Substitutions in a minibinder against phosphopantetheine adenylyltransferase

The target was phosphopantetheine adenylyltransferase from Actinomycetes.

Target sequence: MREQATLAVCAGSFDPVTPGHLDVIIRAAGLFDRVIALVAVNPAKEGRHPIPRRVAMLREELSHPRVTVDSWDGLLVDYCRKVGADVLVRGVRTHADVAQELSMAEMNLAVAGVRTVFLPTSPGLGHVSSTLVTELGDSDGGAAAPA

Starting binder, the first template: DVLQDLFPGLRFEPSERIDVNGEYILDIYDGIDKKGRRWMVIVVSDARNFEPLAIILIELPPN

Structure prediction before any mutation:
């Protein structure tokens, strides 16, 4: 039985932060006791805004007692282990997005033992659709040769 | 139980299990949080060993 508050990480470039990003972070704050909005640095890209600017924009937009803002220039899973995060939270728009993100979620679990929680932004996903089943089944490499 | 560990404030009732081509198992739950909000919870597991890989949380409209 866990005694400590649950901790979630919502990572992204946030360059700049969008209403969609804020929605996911706020919804995560309704589910978990603590949320870190994490500006993930991509060293291959310079981005539009410097990292301190992105952090400042997030802090300005996120006035929520359960949310803190941080930045990280290493591997995301290393950050999660460093702070003791229980989950990574990912906002997704469609079932196809879940299928595309699942391989990364599997990798993050295998590499660092962190699980991914997907928060769909569309309210129309109230039932498991045949689309999700199809996307997960069709994404398997067994369809390399079309019939 | 992965759901109890990650979401101690939610109560879950099993609803459905779907086998996706022998690769994934989708375990679907009806959930309710302490504020009375309703959720659909989908645990995606590896079909070979039932290891939970990811969780999908869908907030449902009020009844």
């Amino acid at each position: 039985m866990r005694e400590q508050a649950t901790l979630a990480v919502c990572a992204g470039s946030f360059d700049p932060v969008t209403p969609g990003h804020l929605d996911v972070i706020i919804r995560a704050a309704g589910l978990f006791d603590r949320v870190i909005a994490l500006v993930a640095v991509n060293p291959a890209k310079e981005g539009r805004h410097p990292i301190p600017r992105r952090v400042a924009m997030l802090r300005e937009e996120l006035s929520h007692p359960r949310v803190t803002v941080d930045s990280w220039d290493g591997l995301l899973v290393d950050y999660c282990r460093k702070v003791g995060a229980d989950v990574l939270v990912r906002g997704v728009r469609t079932h196809a997005d879940v299928a595309q993100e699942l391989s990364m979620a599997e990798m993050n679990l295998a590499v660092a033992g962190v699980r991914t929680v997907f928060l769909p932004t569309s309210p129309g996903l109230g039932h498991v659709s045949s689309t999700l089943v199809t996307e997960l089944g069709d994404s398997d490499g067994g369809a390399a040769a079309p019939a | 139980d992965v759901l109890q560990d990650l979401f101690p404030g939610l109560r879950f009732e099993p609803s459905e299990r779907i086998d996706v081509n022998g690769e994934y198992i989708l375990d679907i739950y009806d959930g309710i949080d302490k504020k009375g909000r309703r959720w659909m919870v989908i645990v995606v597991s590896d079909a070979r060993n039932f290891e939970p890989l990811a969780i999908i949380l869908i907030e449902l409209p009020p009844n």

All structures and binding outcomes described here were predicted computationally, and none was measured.

1. Val20Gln, in the binder's first strand, left predicted binding essentially unchanged. Glutamine kept the valine's contacts with target Val133 and Leu136 and added hydrogen bonds to the target backbone at Val133 and Gly137. The cost of removing water from the amide may have offset those bonds. The template was retained.

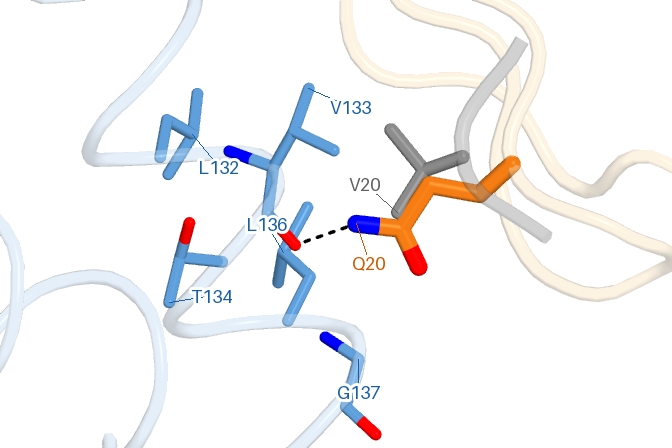
Val20Gln beside target Val133, Leu136 and Gly137, with the old side chain in gray, the new one in orange and target residues in blue. Here and below, any dashes link polar atoms that lie close in one sampled model; the description keeps to bonds found in a majority of the models.

2. Pro8Leu, in a loop, and Leu57Ile, in the fourth strand, were together predicted to weaken binding. Binder residue 8 moved from target Thr6 to Arg2. Binder Ile57 kept the backbone hydrogen bond to target Phe118 and the contact with Val117, but no longer reached Leu31 or Leu119. Branching closer to the backbone may fit this hydrophobic patch less well, although neither substitution was tested alone.

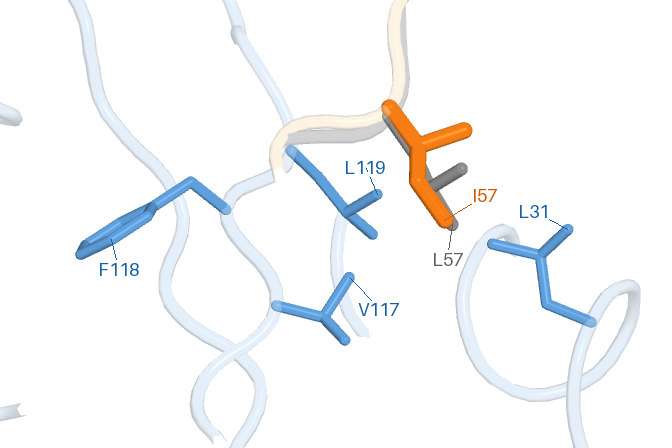
Leu57Ile with target Leu31, Val117, Phe118 and Leu119.

3. Asp5Glu, in the first helix, was predicted to be neutral and was not kept. Both acidic side chains only grazed target Thr6, consistent with a peripheral position where extra length matters little.

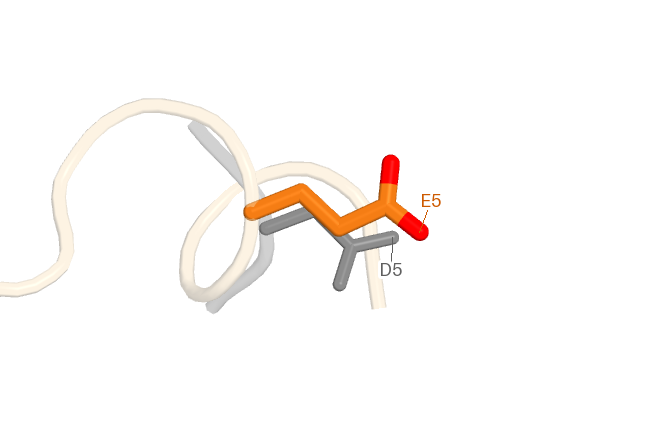
Asp5Glu, with no target residue near enough to be drawn.

4. Asp46Leu, in the third strand, was predicted to stabilize the complex. The aspartate had no persistent target contact, whereas leucine rested against Glu106 on a target helix. Binder Leu53 also gained contact with target Ala105 and a backbone hydrogen bond to Thr116. Leucine plausibly covered the glutamate's aliphatic stem while removing a negative charge from its vicinity. This design became the template.

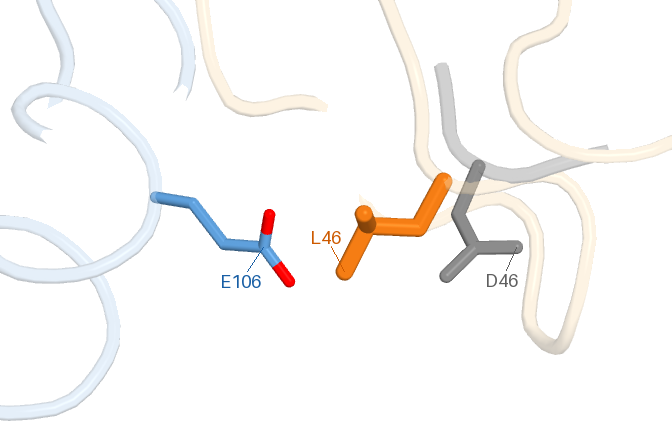
Asp46Leu beside target Glu106.

5. Ala54Thr, in the fourth strand, was strongly disfavored by the calculation. Threonine kept the alanine's contact with target Phe118, reached Leu102 and hydrogen-bonded to the Thr116 backbone. However, binder Leu46 lost target Glu106, and binder Glu51 lost target Leu109. The branched side chain may have been too bulky for this site, displacing its neighbors.

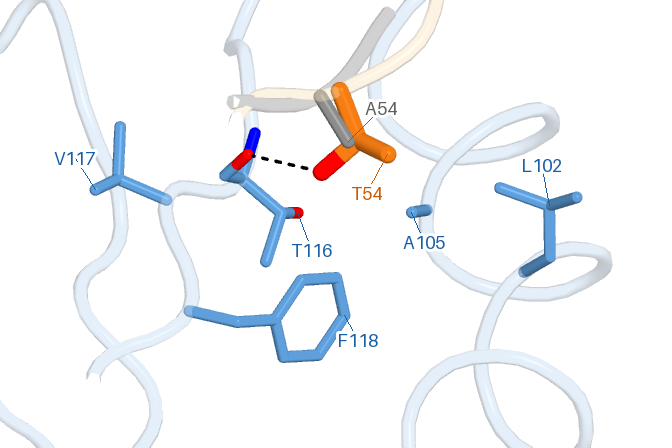
Ala54Thr among target Leu102, Thr116 and Phe118.

6. With Phe7Arg, in the loop after the first helix, predicted binding was greatly reduced. The phenyl ring had lain against target Phe32 and Val117. Arginine instead touched target Leu31, Phe32 and Asp33, with a backbone hydrogen bond to Leu31, but approached the positive charge of target Arg66. Binder Leu6 also parted from target Val87. Repulsion and poorer nonpolar packing probably outweighed the new bond.

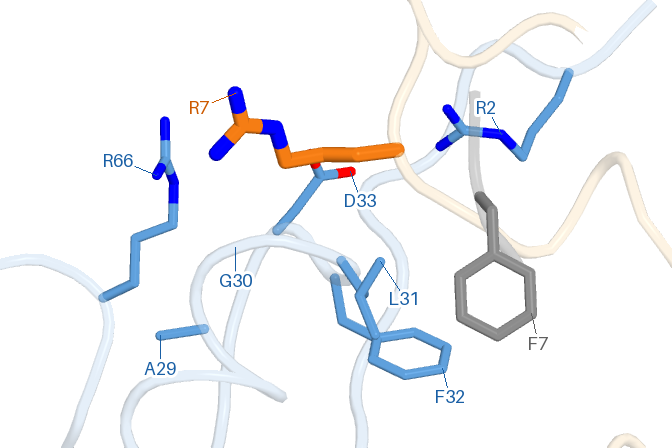
Phe7Arg near target Leu31, Phe32, Asp33 and Arg66, with the old binder superimposed on the new pose.

7. Leu6Tyr, in the first helix, was predicted to be deleterious. Tyrosine preserved the leucine's contact with target Val87, lay against Arg115, and hydrogen-bonded to both Arg115 and the Asp86 backbone. These added contacts did not explain the result.

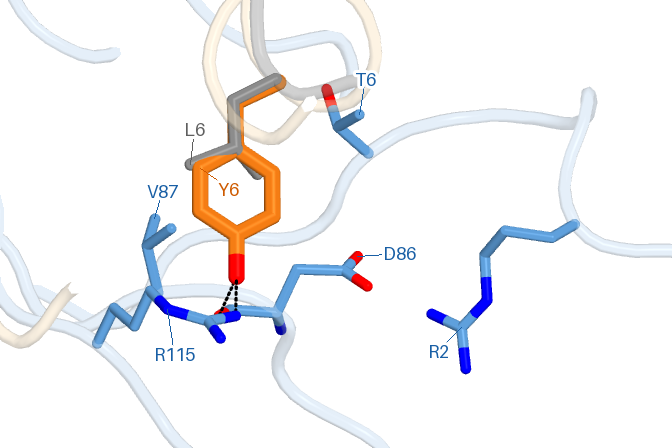
Leu6Tyr with target Asp86, Val87 and Arg115.

8. Leu53Asp, in the fourth strand, was predicted to destabilize the complex severely. Leucine had touched target Ala105 and Glu106 and formed a backbone hydrogen bond with Thr116. Aspartate retained only the Glu106 contact, bringing two negative charges together. Their repulsion, along with the loss of nonpolar surface, was the likely cause.

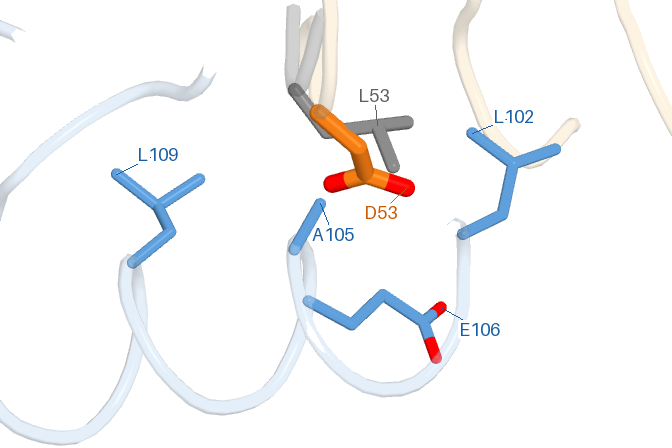
Leu53Asp facing target Ala105, Glu106 and Leu109.

9. Val44Ile, in the third strand, improved predicted binding. Both side chains met target Leu102, and binder Ala54 gained a contact with target Thr116. The additional carbon may have filled the space beside the target helix more completely while preserving the branching that suits a strand. The substitution joined Asp46Leu in the template.

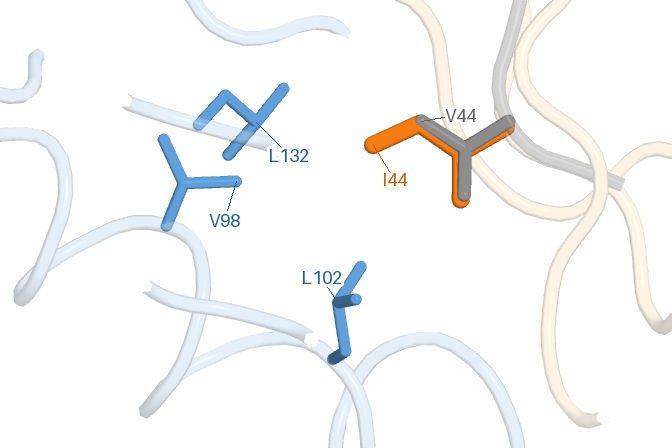
Val44Ile near target Val98, Leu102 and Leu132.

10. Phe7Asp, in the loop, combined with Ile56Tyr, in the fourth strand, was predicted to weaken binding greatly. Aspartate gave up the contacts with target Phe32 and Val117, while binder Leu6 and Trp39 lost target Val87 and Leu31, respectively. Tyrosine kept target Val98 and Phe118, extended to Val92, Pro120 and Leu132, and hydrogen-bonded to His95. Loss of the phenyl ring offered an explanation consistent with design 6, but the tyrosine's effect could not be separated.

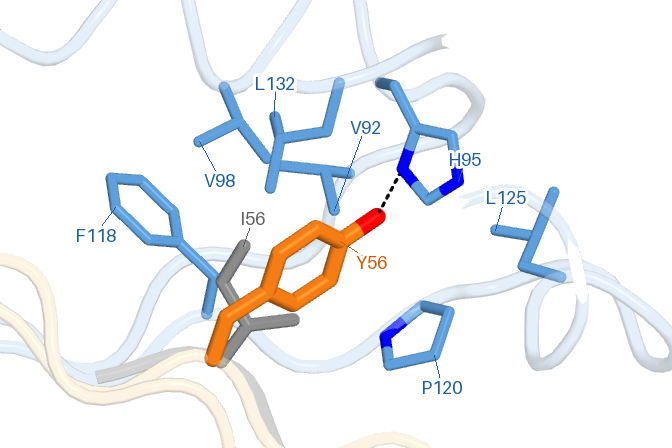
Ile56Tyr among target Val92, His95, Val98, Phe118 and Pro120.

11. Leu46Arg and Ala54Ile, in the third and fourth strands, were predicted to be highly deleterious as a pair. Arginine replaced the leucine's packing against target Glu106 with a salt bridge. Isoleucine kept target Phe118 but exchanged Thr116 for Val98, Leu102 and Ala105. Meanwhile, binder Ile44 lost target Leu102, and binder Leu53 lost its backbone bond to target Thr116. Crowding at position 54 would agree with design 5, although the arginine may also have contributed.

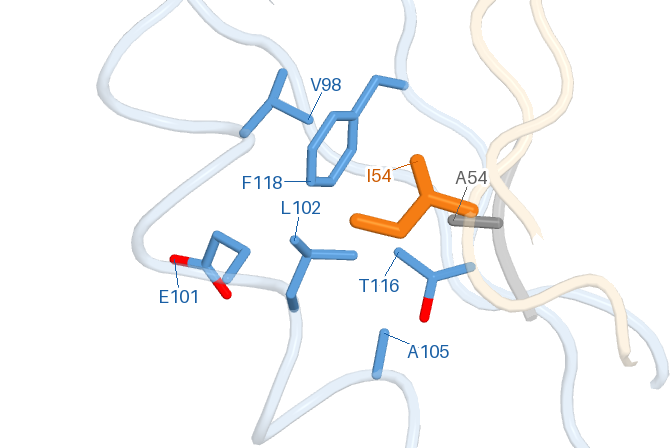
Ala54Ile with target Val98, Leu102, Ala105, Thr116 and Phe118.

12. The calculation disfavored Val2Ser, in the first helix, together with Ile55Leu, in the fourth strand. Serine did not maintain the valine's contact with target Arg115. Leucine preserved the backbone hydrogen bonds to target Thr116 and Phe118 but lost the contact with Val117. Strand pairing thus survived, and either loss of side-chain packing could have been responsible.

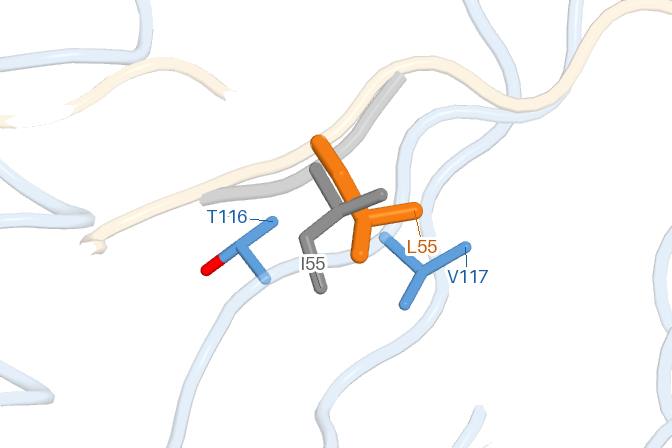
Ile55Leu beside target Thr116 and Val117.

13. Glu23Lys and Asp27Glu, both in the second strand, had little net effect on predicted binding. Lysine removed a negative charge from near target Asp140 but only brushed Leu136, Gly137 and Ser139. Binder residue 27 had no lasting target contact in either form. Both positions appeared peripheral, and the template stayed as it was.

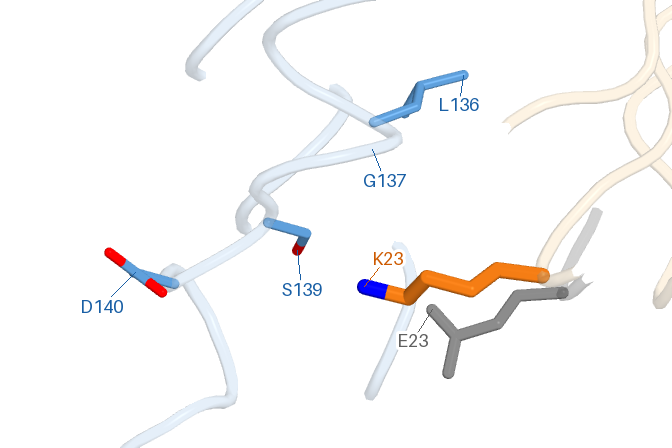
Glu23Lys near target Leu136, Gly137, Ser139 and Asp140.

14. Leu6Ile, in the first helix, with Ala54Met, in the fourth strand, sharply reduced predicted binding. Isoleucine added target Phe32 and Arg115 to the existing Val87 contact. Methionine kept target Phe118 but left Thr116 for Val98, Glu101 and Leu102. Binder Leu46 separated from target Glu106, and binder Glu51 lost a salt bridge to target Arg115. Although the substitutions were not separated, the pattern again suggested too little room at position 54.

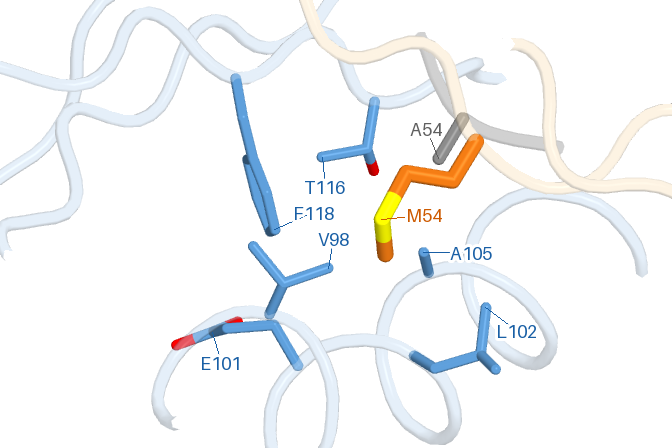
Ala54Met among target Val98, Glu101, Leu102 and Phe118.

15. Leu10Trp, in a loop, and Leu53Ile, in the fourth strand, were jointly predicted to strengthen binding. Tryptophan reached target Leu31 from a position that had made no consistent contact. Isoleucine stayed against target Glu106, traded Ala105 for Leu109 and gave up the backbone bond to Thr116. Binder Leu6 also gained target Arg115. Broader hydrophobic coverage was a plausible reason, though neither substitution could be credited alone. Both entered the template.

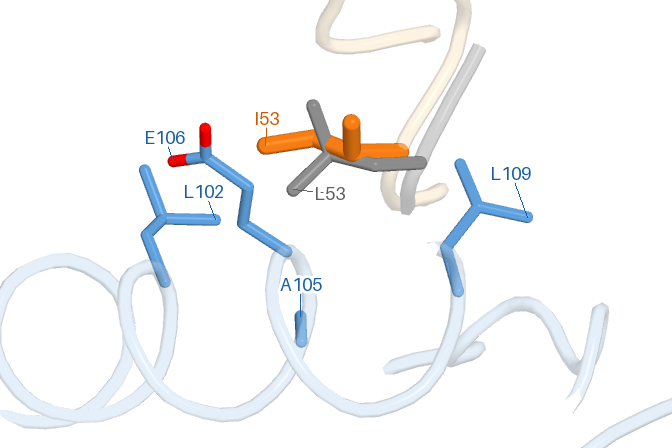
Leu53Ile facing target Ala105, Glu106 and Leu109.

16. Leu6Thr, in the first helix, and Trp39Leu, in the third strand, were together predicted to destabilize the complex. Binder Leu6 had rested on target Val87 and Arg115, whereas threonine only skimmed Val87 and its surroundings. The new leucine likewise scarcely reached target Leu31, which the tryptophan had covered. Either or both of the smaller side chains probably left nonpolar surface poorly packed.

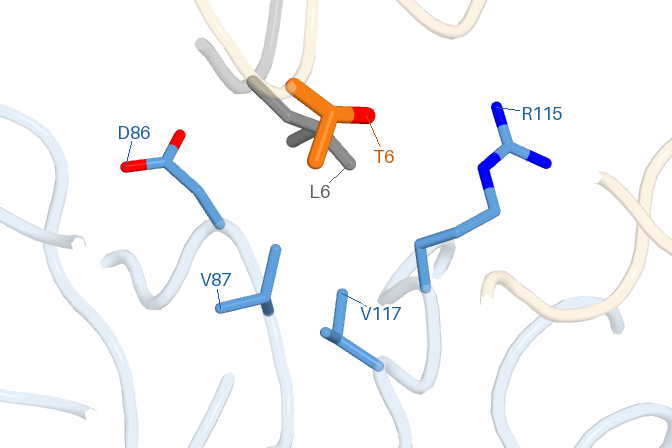
Leu6Thr near target Val87, Arg115 and Val117.

17. With Val2Gln in the first helix and Val20Ile in the first strand, predicted binding was reduced. Glutamine replaced nonpolar contact with target Arg115 by a hydrogen bond, while isoleucine touched target Val133 and Leu136 just as valine had. Binder Ala54 lost target Thr116. As in design 12, lost packing at position 2 may have mattered, but its effect was not isolated.

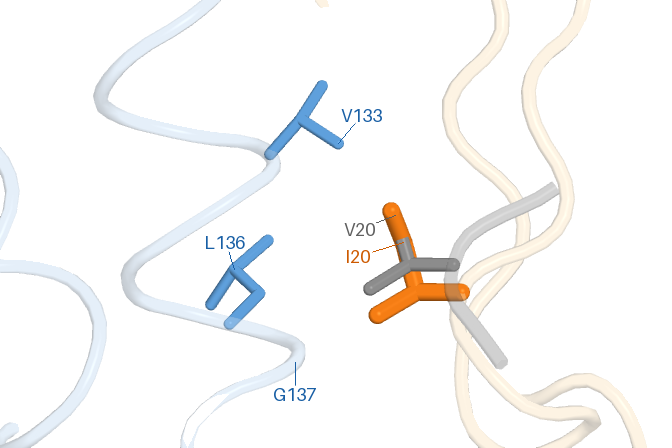
Val20Ile beside target Val133, Leu136 and Gly137.

Design 15 was the best overall, with predicted binding greatly improved over the starting binder. It carried Leu10Trp, Val44Ile, Asp46Leu and Leu53Ile.

Final sequence: DVLQDLFPGWRFEPSERIDVNGEYILDIYDGIDKKGRRWMVIVISLARNFEPIAIILIELPPN

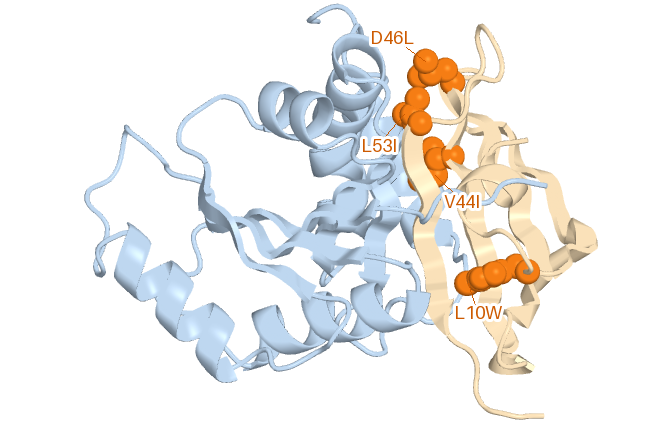
The final complex, with the target in pale blue, the binder in pale orange and side chains that differ from the start as orange spheres.

The predictions favored a largely hydrophobic interface, confidently modelled in the final design, built around backbone pairing of binder Ile55 and Leu57 with the target strand at Thr116 and Phe118. Along the binder strand, they favored alanine at 54, where every design with a larger residue fared far worse, and aliphatic side chains at 53 and 55 through 58. Against the target helix bearing Leu102, Glu106 and Leu109, the preferred set was binder Ile44, Leu46 and Ile53, with binder Arg48 supplying a salt bridge to target Glu106.

On one flank, the favored design placed binder Val2 and Leu6 against target Arg115, and the aromatic rings of binder Phe7, Trp10 and Trp39 over target Leu31 and Phe32. On the other, binder Ile18, Val20 and Leu26 covered target Val133 and Leu136, with glutamine tolerated at 20. The calculations argued against bulk at binder position 54, acidic residues at 46 or 53, charge at 7 and tyrosine at 6. Paired substitutions also cautioned against polar residues at 2 and smaller ones at 6 and 39. No design whose new side chain formed a hydrogen bond or salt bridge improved predicted binding.